# Designing a nanobody against a Streptomyces SUKH-4 immunity protein

Target, the SUKH-4 immunity protein: MKYSVSADDIINLFGVQGIVFFPREEPGDASDKSPSIHFLHEVGLPHDDVFLSRIDATDPGQDSVLLGETLTRQQRPYPPAAEKWLVLGYFLDSILALDPANGQVYAFPEGTNRHLLMHRNVESLVHALCALQNFQLARESVEDKDAFAEEMRSKIERFDDNPFADPISEWNIIYEEIIEGTW

Starting nanobody binder, numbered sequentially along its chain: QVQLQESGGGLVQAGGSLRLSCTASGRTGPLRYRGWFRQAPGKEREFVATVRWRDGSTDYADSVKGRFTISRDNAKNTVYLQMNSLKPEDTAVYYCAALRGFGYRDPNKAEYWGQGTQVTVSS

The predicted pose of the binder on its target:
């Protein structure tokens, strides 16, 4: 099975310390059936200052891996159906959670009670994070920075039309900040 | 990659005021919160105030609510802490911090720190 992004691709872009794998033999074995869970086991997630991946569910200082427990600790509401969704990590100031039934990735931004479908699956999330990292690594050597940012956005949108669909998505905010020169 | 420079500390009498500044340089886009923490001698570093960079919303430790005001100047990439009605228990080294979103009250979650500036409130 070949994904659009490999563990090696993540390592090349983020370094060997910038990849996190998810273990297979944990209490979440019932959720192994999702293609997104299979992606997590085979490829993993990036980990850096933009996306803080979940590091270890058994770490004593770690927040719960379940979205319901995480948001309850933060005194934040969530849909009842999302109680057992799996926290993937923190994309800037949004919690990203995986619905294990269908593999979809939702965002729960701080400062609002809204949530949104951000990526159709974990592969799409990782593809987008890699596209952003490529942009960040090369942007200082590019003459037309706006065109370069538009190409990055196009790569993400061609793969998945969800990331930029909702105005409150971090992807829209990041893009606006890039164009404004604050990223 | 990111540098934070504080200024404005000093000695002041109880009831007085000080204004702290912290200017950031480098790639700050991923750092959605700027805040202030403080550390008194023999105590752990504690949260004082934060501002969410995107919308300017603020949060404060209970011990400083109503006396301290955090604000920002986006154009100068600078966060300010206006400290009024200062008390001797406000004496501490004040640290500027830049943080992503989650756990902005927890000093262990700060990504970057300034060098600190001493505030001393005499009785």
């Amino acid at each position: 099975m070949k994904y659009s992004v490999s563990a090696d691709d993540i390592i090349n872009l983020f370094g060997v310390q910038g990849i996190v794998f998810f273990p297979r033999e944990e209490p979440g074995d019932a959720s192994d059936k999702s293609p997104s869970i299979h992606f997590l086991h085979e490829v993993g997630l990036p980990h850096d200052d933009v996306f803080l991946s979940r590091i270890d569910a058994t770490d004593p200082g770690q927040d719960s891996v379940l979205l319901g427990e995480t948001l309850t600790r933060q005194q934040r509401p969530y849909p009842p159906a999302a109680e057992k969704w799996l926290v993937l990590g923190y994309f800037l100031d949004s919690i990203l959670a995986l619905d294990p039934a269908n593999g979809q990735v939702y965002a729960f931004p701080e400062g609002t009670n809204r949530h949104l479908l951000m990526h159709r699956n974990v592969e799409s999330l990782v593809h987008a994070l890699c596209a952003l990292q490529n942009f960040q690594l090369a942007r200082e050597s590019v003459e037309d920075k706006d065109a370069f940012a538009e190409e990055m956005r196009s790569k993400i949108e061609r793969f998945d039309d969800n990331p930029f669909a909702d105005p409150i998505s971090e992807w829209n905010i990041i893009y606006e900040e890039i164009i404004e020169g604050t990223w | 990659q990111v540098q934070l420079q504080e200024s404005g500390g000093g000695l002041v009498q109880a009831g007085g005021s000080l204004r702290l500044s912290c200017t950031a340089s480098g790639r700050t886009g991923p750092l959605r919160y700027r805040g202030w923490f403080r550390q008194a001698p023999g105590k752990e570093r504690e949260f004082v105030a934060t501002v969410r960079w995107r919308d300017g919303s603020t949060d404060y430790a209970d011990s400083v609510k109503g006396r301290f005001t955090i604000s920002r100047d986006n154009a100068k990439n600078t966060v300010y802490l206006q400290m009024n009605s200062l008390k001797p228990e406000d004496t501490a080294v004040y640290y500027c911090a830049a943080l992503r979103g989650f756990g902005y009250r927890d000093p262990n979650k700060a990504e970057y720190w300034g060098q600190g500036t001493q505030v001393t409130v005499s009785s």

All structures here are computed, and every binding outcome is a prediction drawn from them rather than a measurement.

## Design 1: P30->E

The P30->E variant has lower predicted affinity than the running best, the starting nanobody. In CDR1, P30 rests against the target's V50 and W183, whereas the mutant cannot be placed reliably. A carboxylate probably suits this nonpolar patch poorly, especially with the target's D49 nearby.

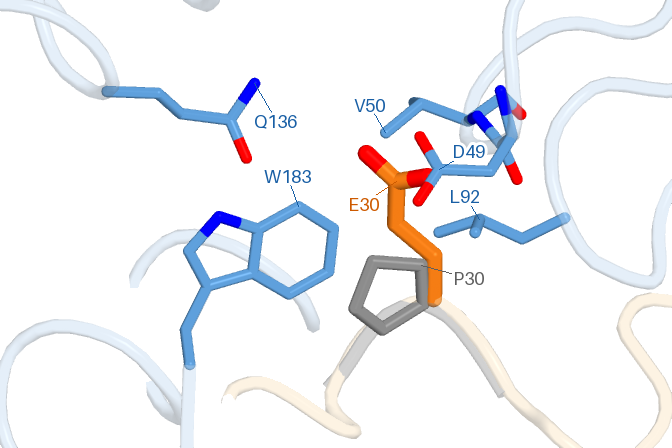
P30->E, overlaid on the earlier pose near target D49, V50 and W183, with the old side chain gray, the new one orange and target residues blue. The close-ups each come from a single predicted structure, whose polar contacts are dashed; only those that persist from model to model count as bonds in the text.

## Design 2: A110->P

Should the binder carry A110->P, its affinity is expected to hold steady. Neither alanine nor proline at this CDR3 position makes lasting contact with the target, and the mutation is not kept.

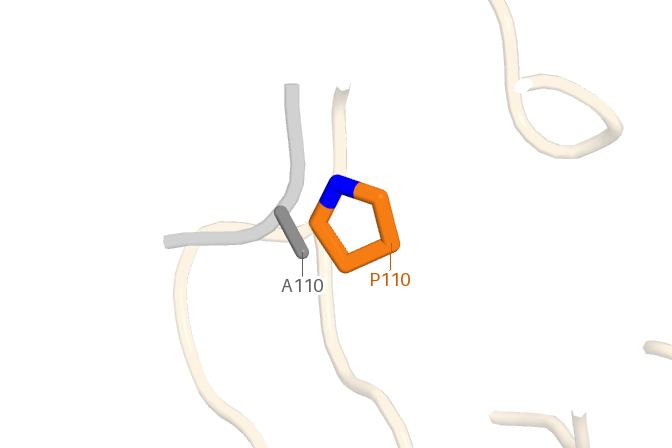
A110->P, with no target residue close enough to draw.

## Design 3: Y33->P

For Y33->P, the predicted binding verdict is unfavorable. Y33 in CDR1 hydrogen-bonds to the target's E110, and the mutant has no dependable pose. Proline cannot donate that bond and may also distort the backbone.

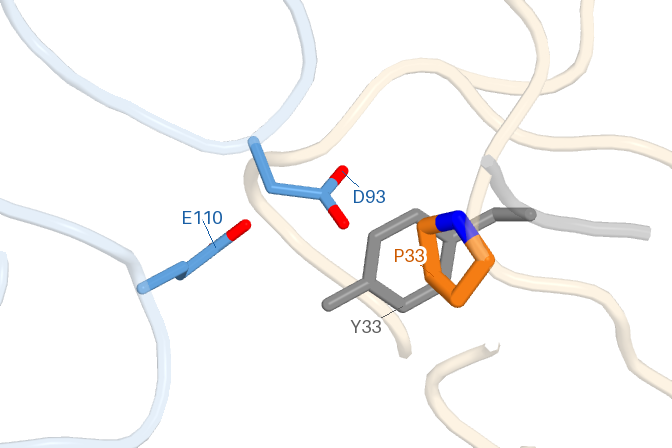
Y33->P beside target D93 and E110.

## Design 4: P30->S

Per the model, binding after P30->S moves downward from the running best. Proline's packing against the target's V50 and W183 gives way to an uncertain pose. Serine is uncharged, so charge repulsion cannot be the whole story here; losing nonpolar surface or loop rigidity may also matter.

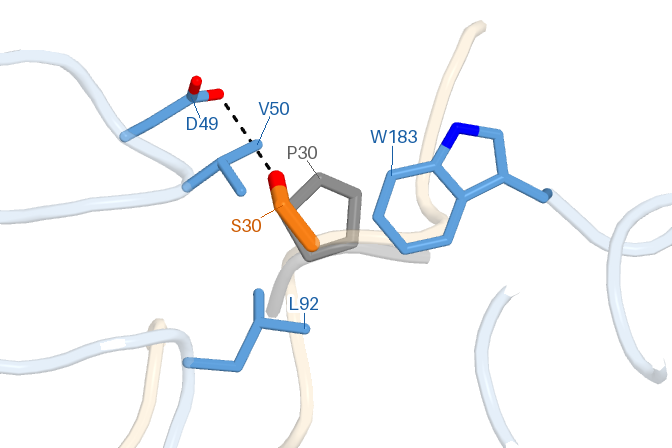
P30->S near target D49, V50, L92 and W183.

## Design 5: G29->P

Introduced into this binder, G29->P is a predicted setback for binding. G29 in CDR1 only grazes the target's E177, T182 and W183, yet replacing it leaves no reliable pose. Such faint contacts do not explain the loss, though proline may restrict the loop's shape.

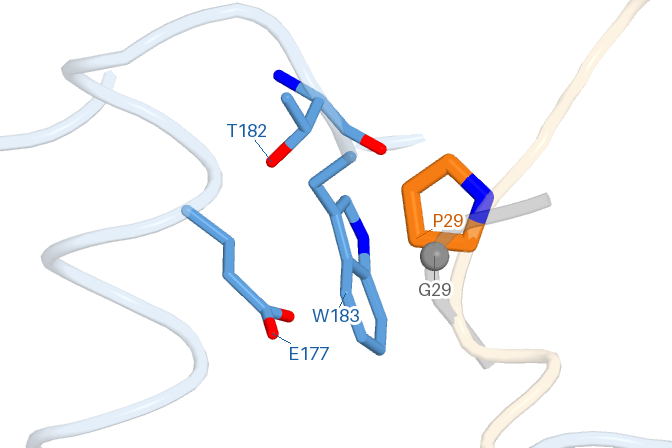
G29->P, overlaid on the earlier pose near target E177, T182 and W183.

## Design 6: T28->F + R32->K + Y33->S

The T28->F + R32->K + Y33->S variant has far lower predicted affinity than the running best. In the original CDR1, T28 brushes the target's T182 and Y33 bonds to E110, while R32 lies against L92 and D93 and forms salt bridges with E170 and E177.

The mutant finds no convincing pose. Lysine keeps the charge but lacks arginine's broad hydrogen-bonding group, and serine has much less reach than tyrosine. Both could contribute, but the three mutations cannot be judged separately.

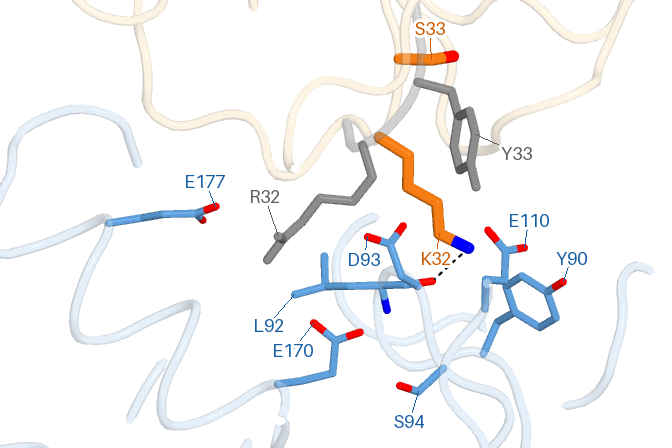
R32->K and Y33->S near target L92, D93, E110, E170 and E177.

## Design 7: G29->M

Should the binder carry G29->M, its affinity is expected to fall. Glycine's light touch on the target's E177, T182 and W183 is replaced by an unsettled pose. The contacts offer no explanation, but adding a flexible nonpolar chain appears insufficient here.

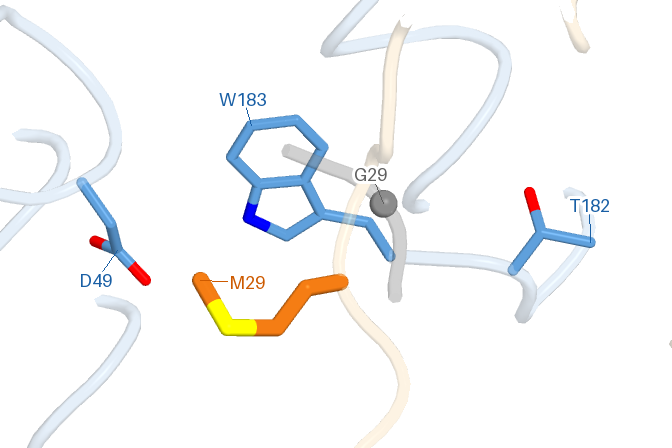
G29->M, overlaid on the earlier pose near target D49, T182 and W183.

## Design 8: R52->Y

For R52->Y, the predicted binding verdict is neutral. R52 in CDR2 forms a salt bridge with the target's D93 and a hydrogen bond to the E110 backbone. Tyrosine instead leans on D93 and hydrogen-bonds to it. Meanwhile, binder R32 gains a salt bridge to D93, and R54 gains bridges to E176 and E177, perhaps offsetting the lost charge. The starting nanobody remains the running best.

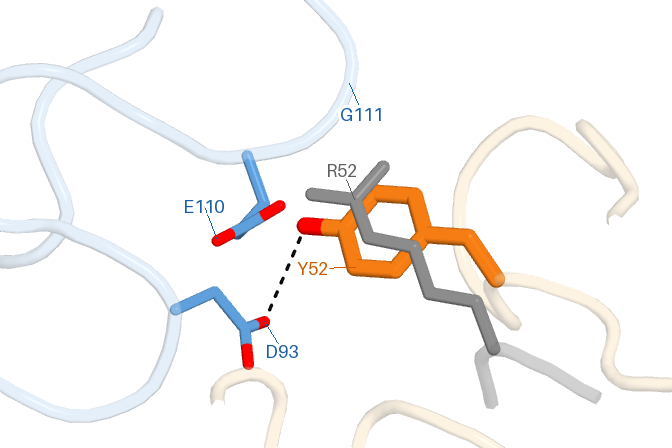
R52->Y beside target D93 and E110.

## Design 9: F102->I

Per the model, binding after F102->I moves neither up nor down. F102 in CDR3 sits against Y90 on a target strand; isoleucine preserves that contact and adds one with D93. However, binder R52 loses its bond to the E110 backbone, and R100 leaves the target's L52. The changes seem to cancel, and phenylalanine stays.

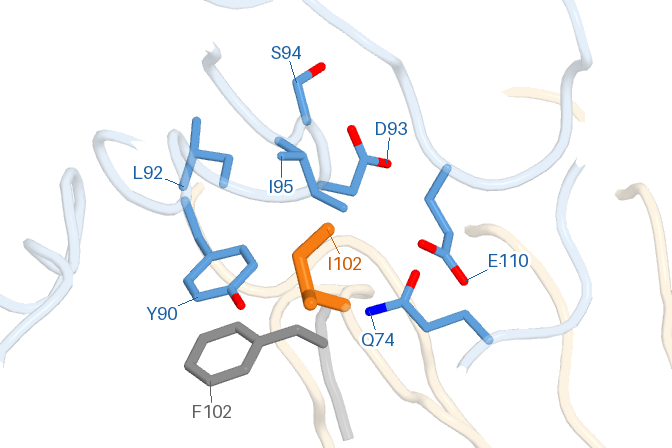
F102->I near target Y90, L92 and D93.

## Design 10: G29->F + P30->V + E111->L

Introduced together, G29->F + P30->V + E111->L are a predicted improvement for binding. F29 lies against the target's Q136 and W183, offering a broad ring where glycine had no side chain. V30 contacts D49 in place of proline's V50 and W183. In CDR3, E111 grazed the like-charged D49, whereas L111 lightly touches the nonpolar L52.

Elsewhere, binder R27 leaves the target's positive R139, R32 gains a salt bridge to D93, and Y112 hydrogen-bonds to D49. R52 loses its bond to the E110 backbone, and R100 its packing on D49. Aromatic packing and reduced repulsion plausibly help, though no single mutation can be credited. This design becomes the running best.

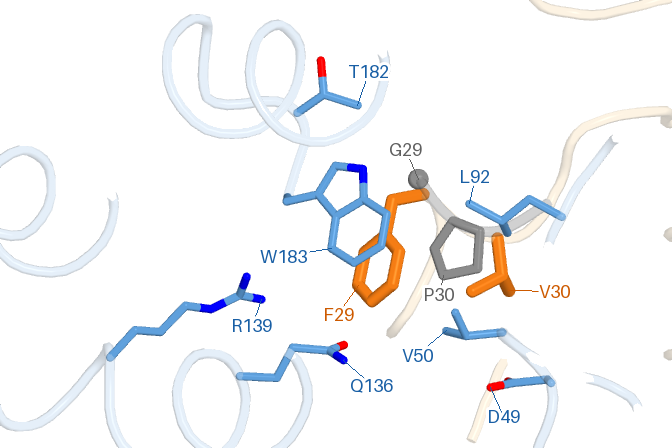
G29->F and P30->V near target D49, V50, Q136 and W183.

## Design 11: V30->Y

The V30->Y variant has lower predicted affinity than the running best. Tyrosine keeps valine's contact with the target's D49 and adds a hydrogen bond, while binder R100 gains contact with L52. But R27 loses a salt bridge to D49, and R100 a bond to the L92 backbone. The new hydrogen bond may come at the expense of better interactions.

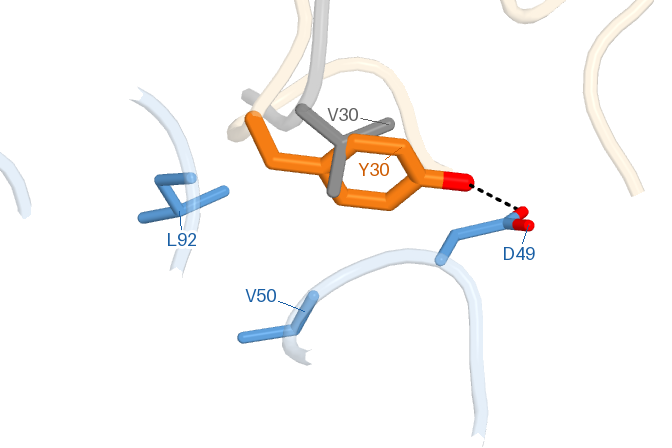
V30->Y near target D49, V50 and L92.

## Design 12: R27->M

Should the binder carry R27->M, its affinity is expected to fall sharply. In the running best, this CDR1 arginine pairs with D49 on a target loop. Methionine is also long but is uncharged, and the mutant has no trustworthy pose. The salt bridge therefore appears to be an anchor.

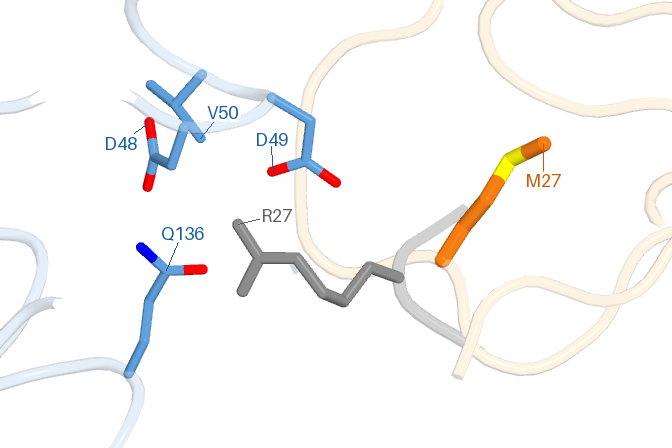
R27->M, overlaid on the earlier pose near target D48, D49, V50 and Q136.

## Design 13: R52->K

For R52->K, the predicted binding verdict is favorable. By now, R52 only skims the target's E110, whereas lysine forms a salt bridge with it. The charge is unchanged, so the shorter side chain probably positions it better. K52 joins the running best.

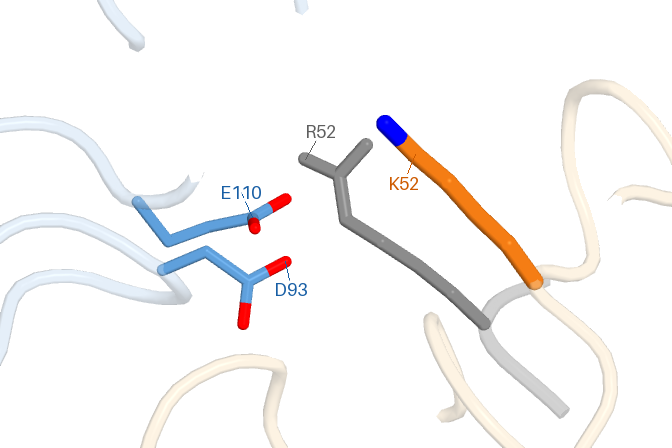
R52->K beside target D93 and E110.

## Design 14: F29->G + K52->R + F102->N

Per the model, binding after F29->G + K52->R + F102->N moves downward. Glycine gives up the ring's packing against the target's Q136, T182 and W183, leaving only glancing contacts. R52 pairs with D93 instead of E110, and N102 keeps contact with Y90 while adding a hydrogen bond to it.

The binder also shifts. Its R27, V30 and R54 gain contact with the target's Q136, W183 and I173, respectively. However, the salt bridges from R32 to D93 and from R54 to E176 disappear, as does G101's backbone bond to D93. These losses may outweigh the gains, but the responsible mutation is unclear.

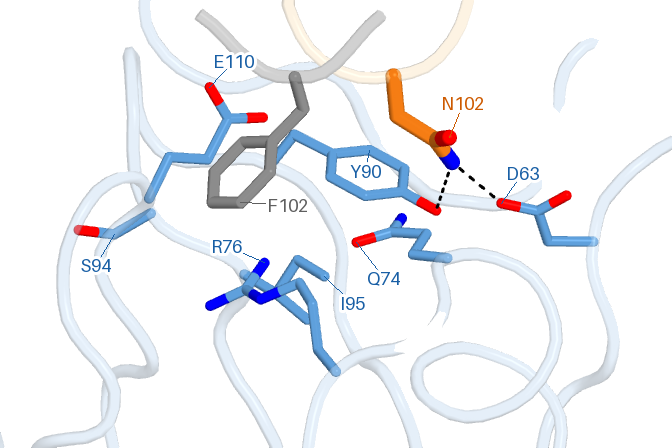
F102->N near target Q74, Y90 and I95.

## Design 15: V30->N + G101->A + Y112->H

Introduced together, V30->N + G101->A + Y112->H are a large predicted setback for binding. N30 retains contact with the target's D49 and adds a hydrogen bond, and H112 preserves tyrosine's bond to that residue. In CDR3, A101 presses against D93 and E110 but lacks glycine's backbone bond to D93.

Binder F29 gains contact with the target's V50, while R27 loses its salt bridge to D49. As with V30->Y, a hydrogen bond from position 30 accompanies the loss of that bridge, suggesting competition for D49. The other two mutations may share the blame.

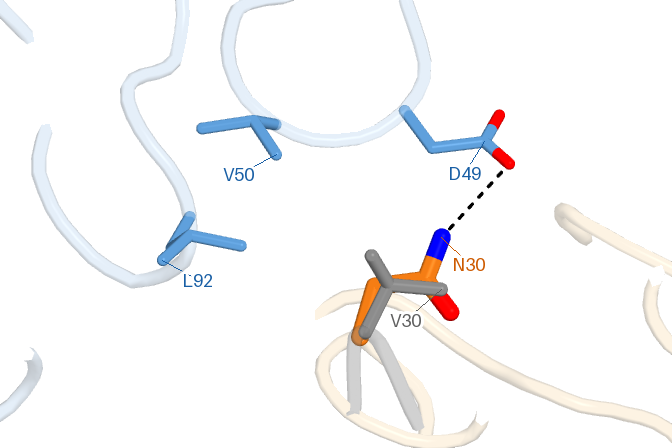
V30->N near target D49, V50 and L92.

## Design 16: F102->W

The F102->W variant has higher predicted affinity than the running best. Where phenylalanine contacts the target's Y90, tryptophan spans L52, Y90 and D93. It also hydrogen-bonds to the L92 backbone and, through its own backbone, to Q74. A larger ring with an NH donor probably serves this partly polar site better than phenylalanine or isoleucine. The mutation is kept.

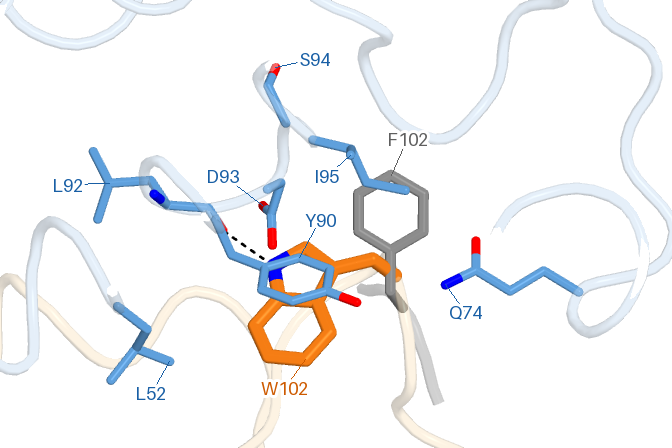
F102->W near target L52, Q74, Y90, L92 and D93.

## The final design

The best design overall carries G29->F + P30->V + R52->K + F102->W + E111->L. Its interface is modelled with confidence, and its predicted binding is far better than that of the starting nanobody.

Final sequence: QVQLQESGGGLVQAGGSLRLSCTASGRTFVLRYRGWFRQAPGKEREFVATVKWRDGSTDYADSVKGRFTISRDNAKNTVYLQMNSLKPEDTAVYYCAALRGWGYRDPNKALYWGQGTQVTVSS

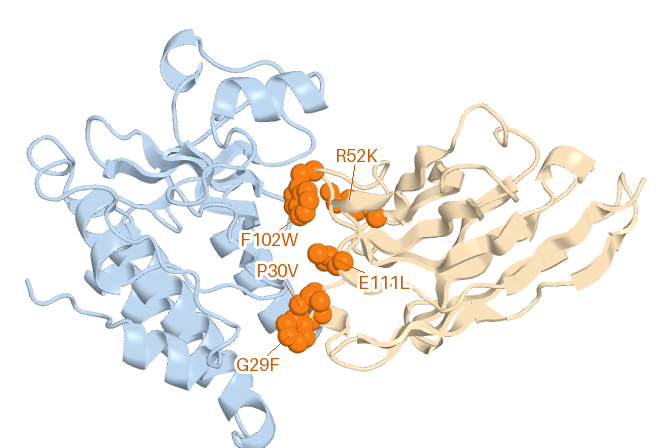
The final complex, with the target pale blue, the binder pale orange and the side chains that differ from the start as orange spheres.

## What the predictions favor

The predictions favor positive side chains matched to the target's acidic surface. Binder R27 pairs with D49, R32 with D93, E170 and E177, K52 with E110, and R54 with E177 and E180. Single mutations give the clearest support to arginine at 27 and lysine at 52.

Aromatic residues supply much of the packing: tryptophan at 102 against the target's L52, Y90 and D93, and phenylalanine at 29 against Q136, T182 and W183. F29 gains only as part of a combination, alongside compact, nonpolar V30 and L111. Hydrogen bonds complete the interface, from binder Y33 to E110, Y112 to D49, G101's backbone to D93, and R100 to the backbones of D49 and L92.

The predictions argue against removing the charge at 27, placing proline at 29 or 33, and using methionine at 29. They also disfavor polar or acidic side chains at 30, where an added hydrogen bond to the target's D49 accompanies the loss of R27's salt bridge.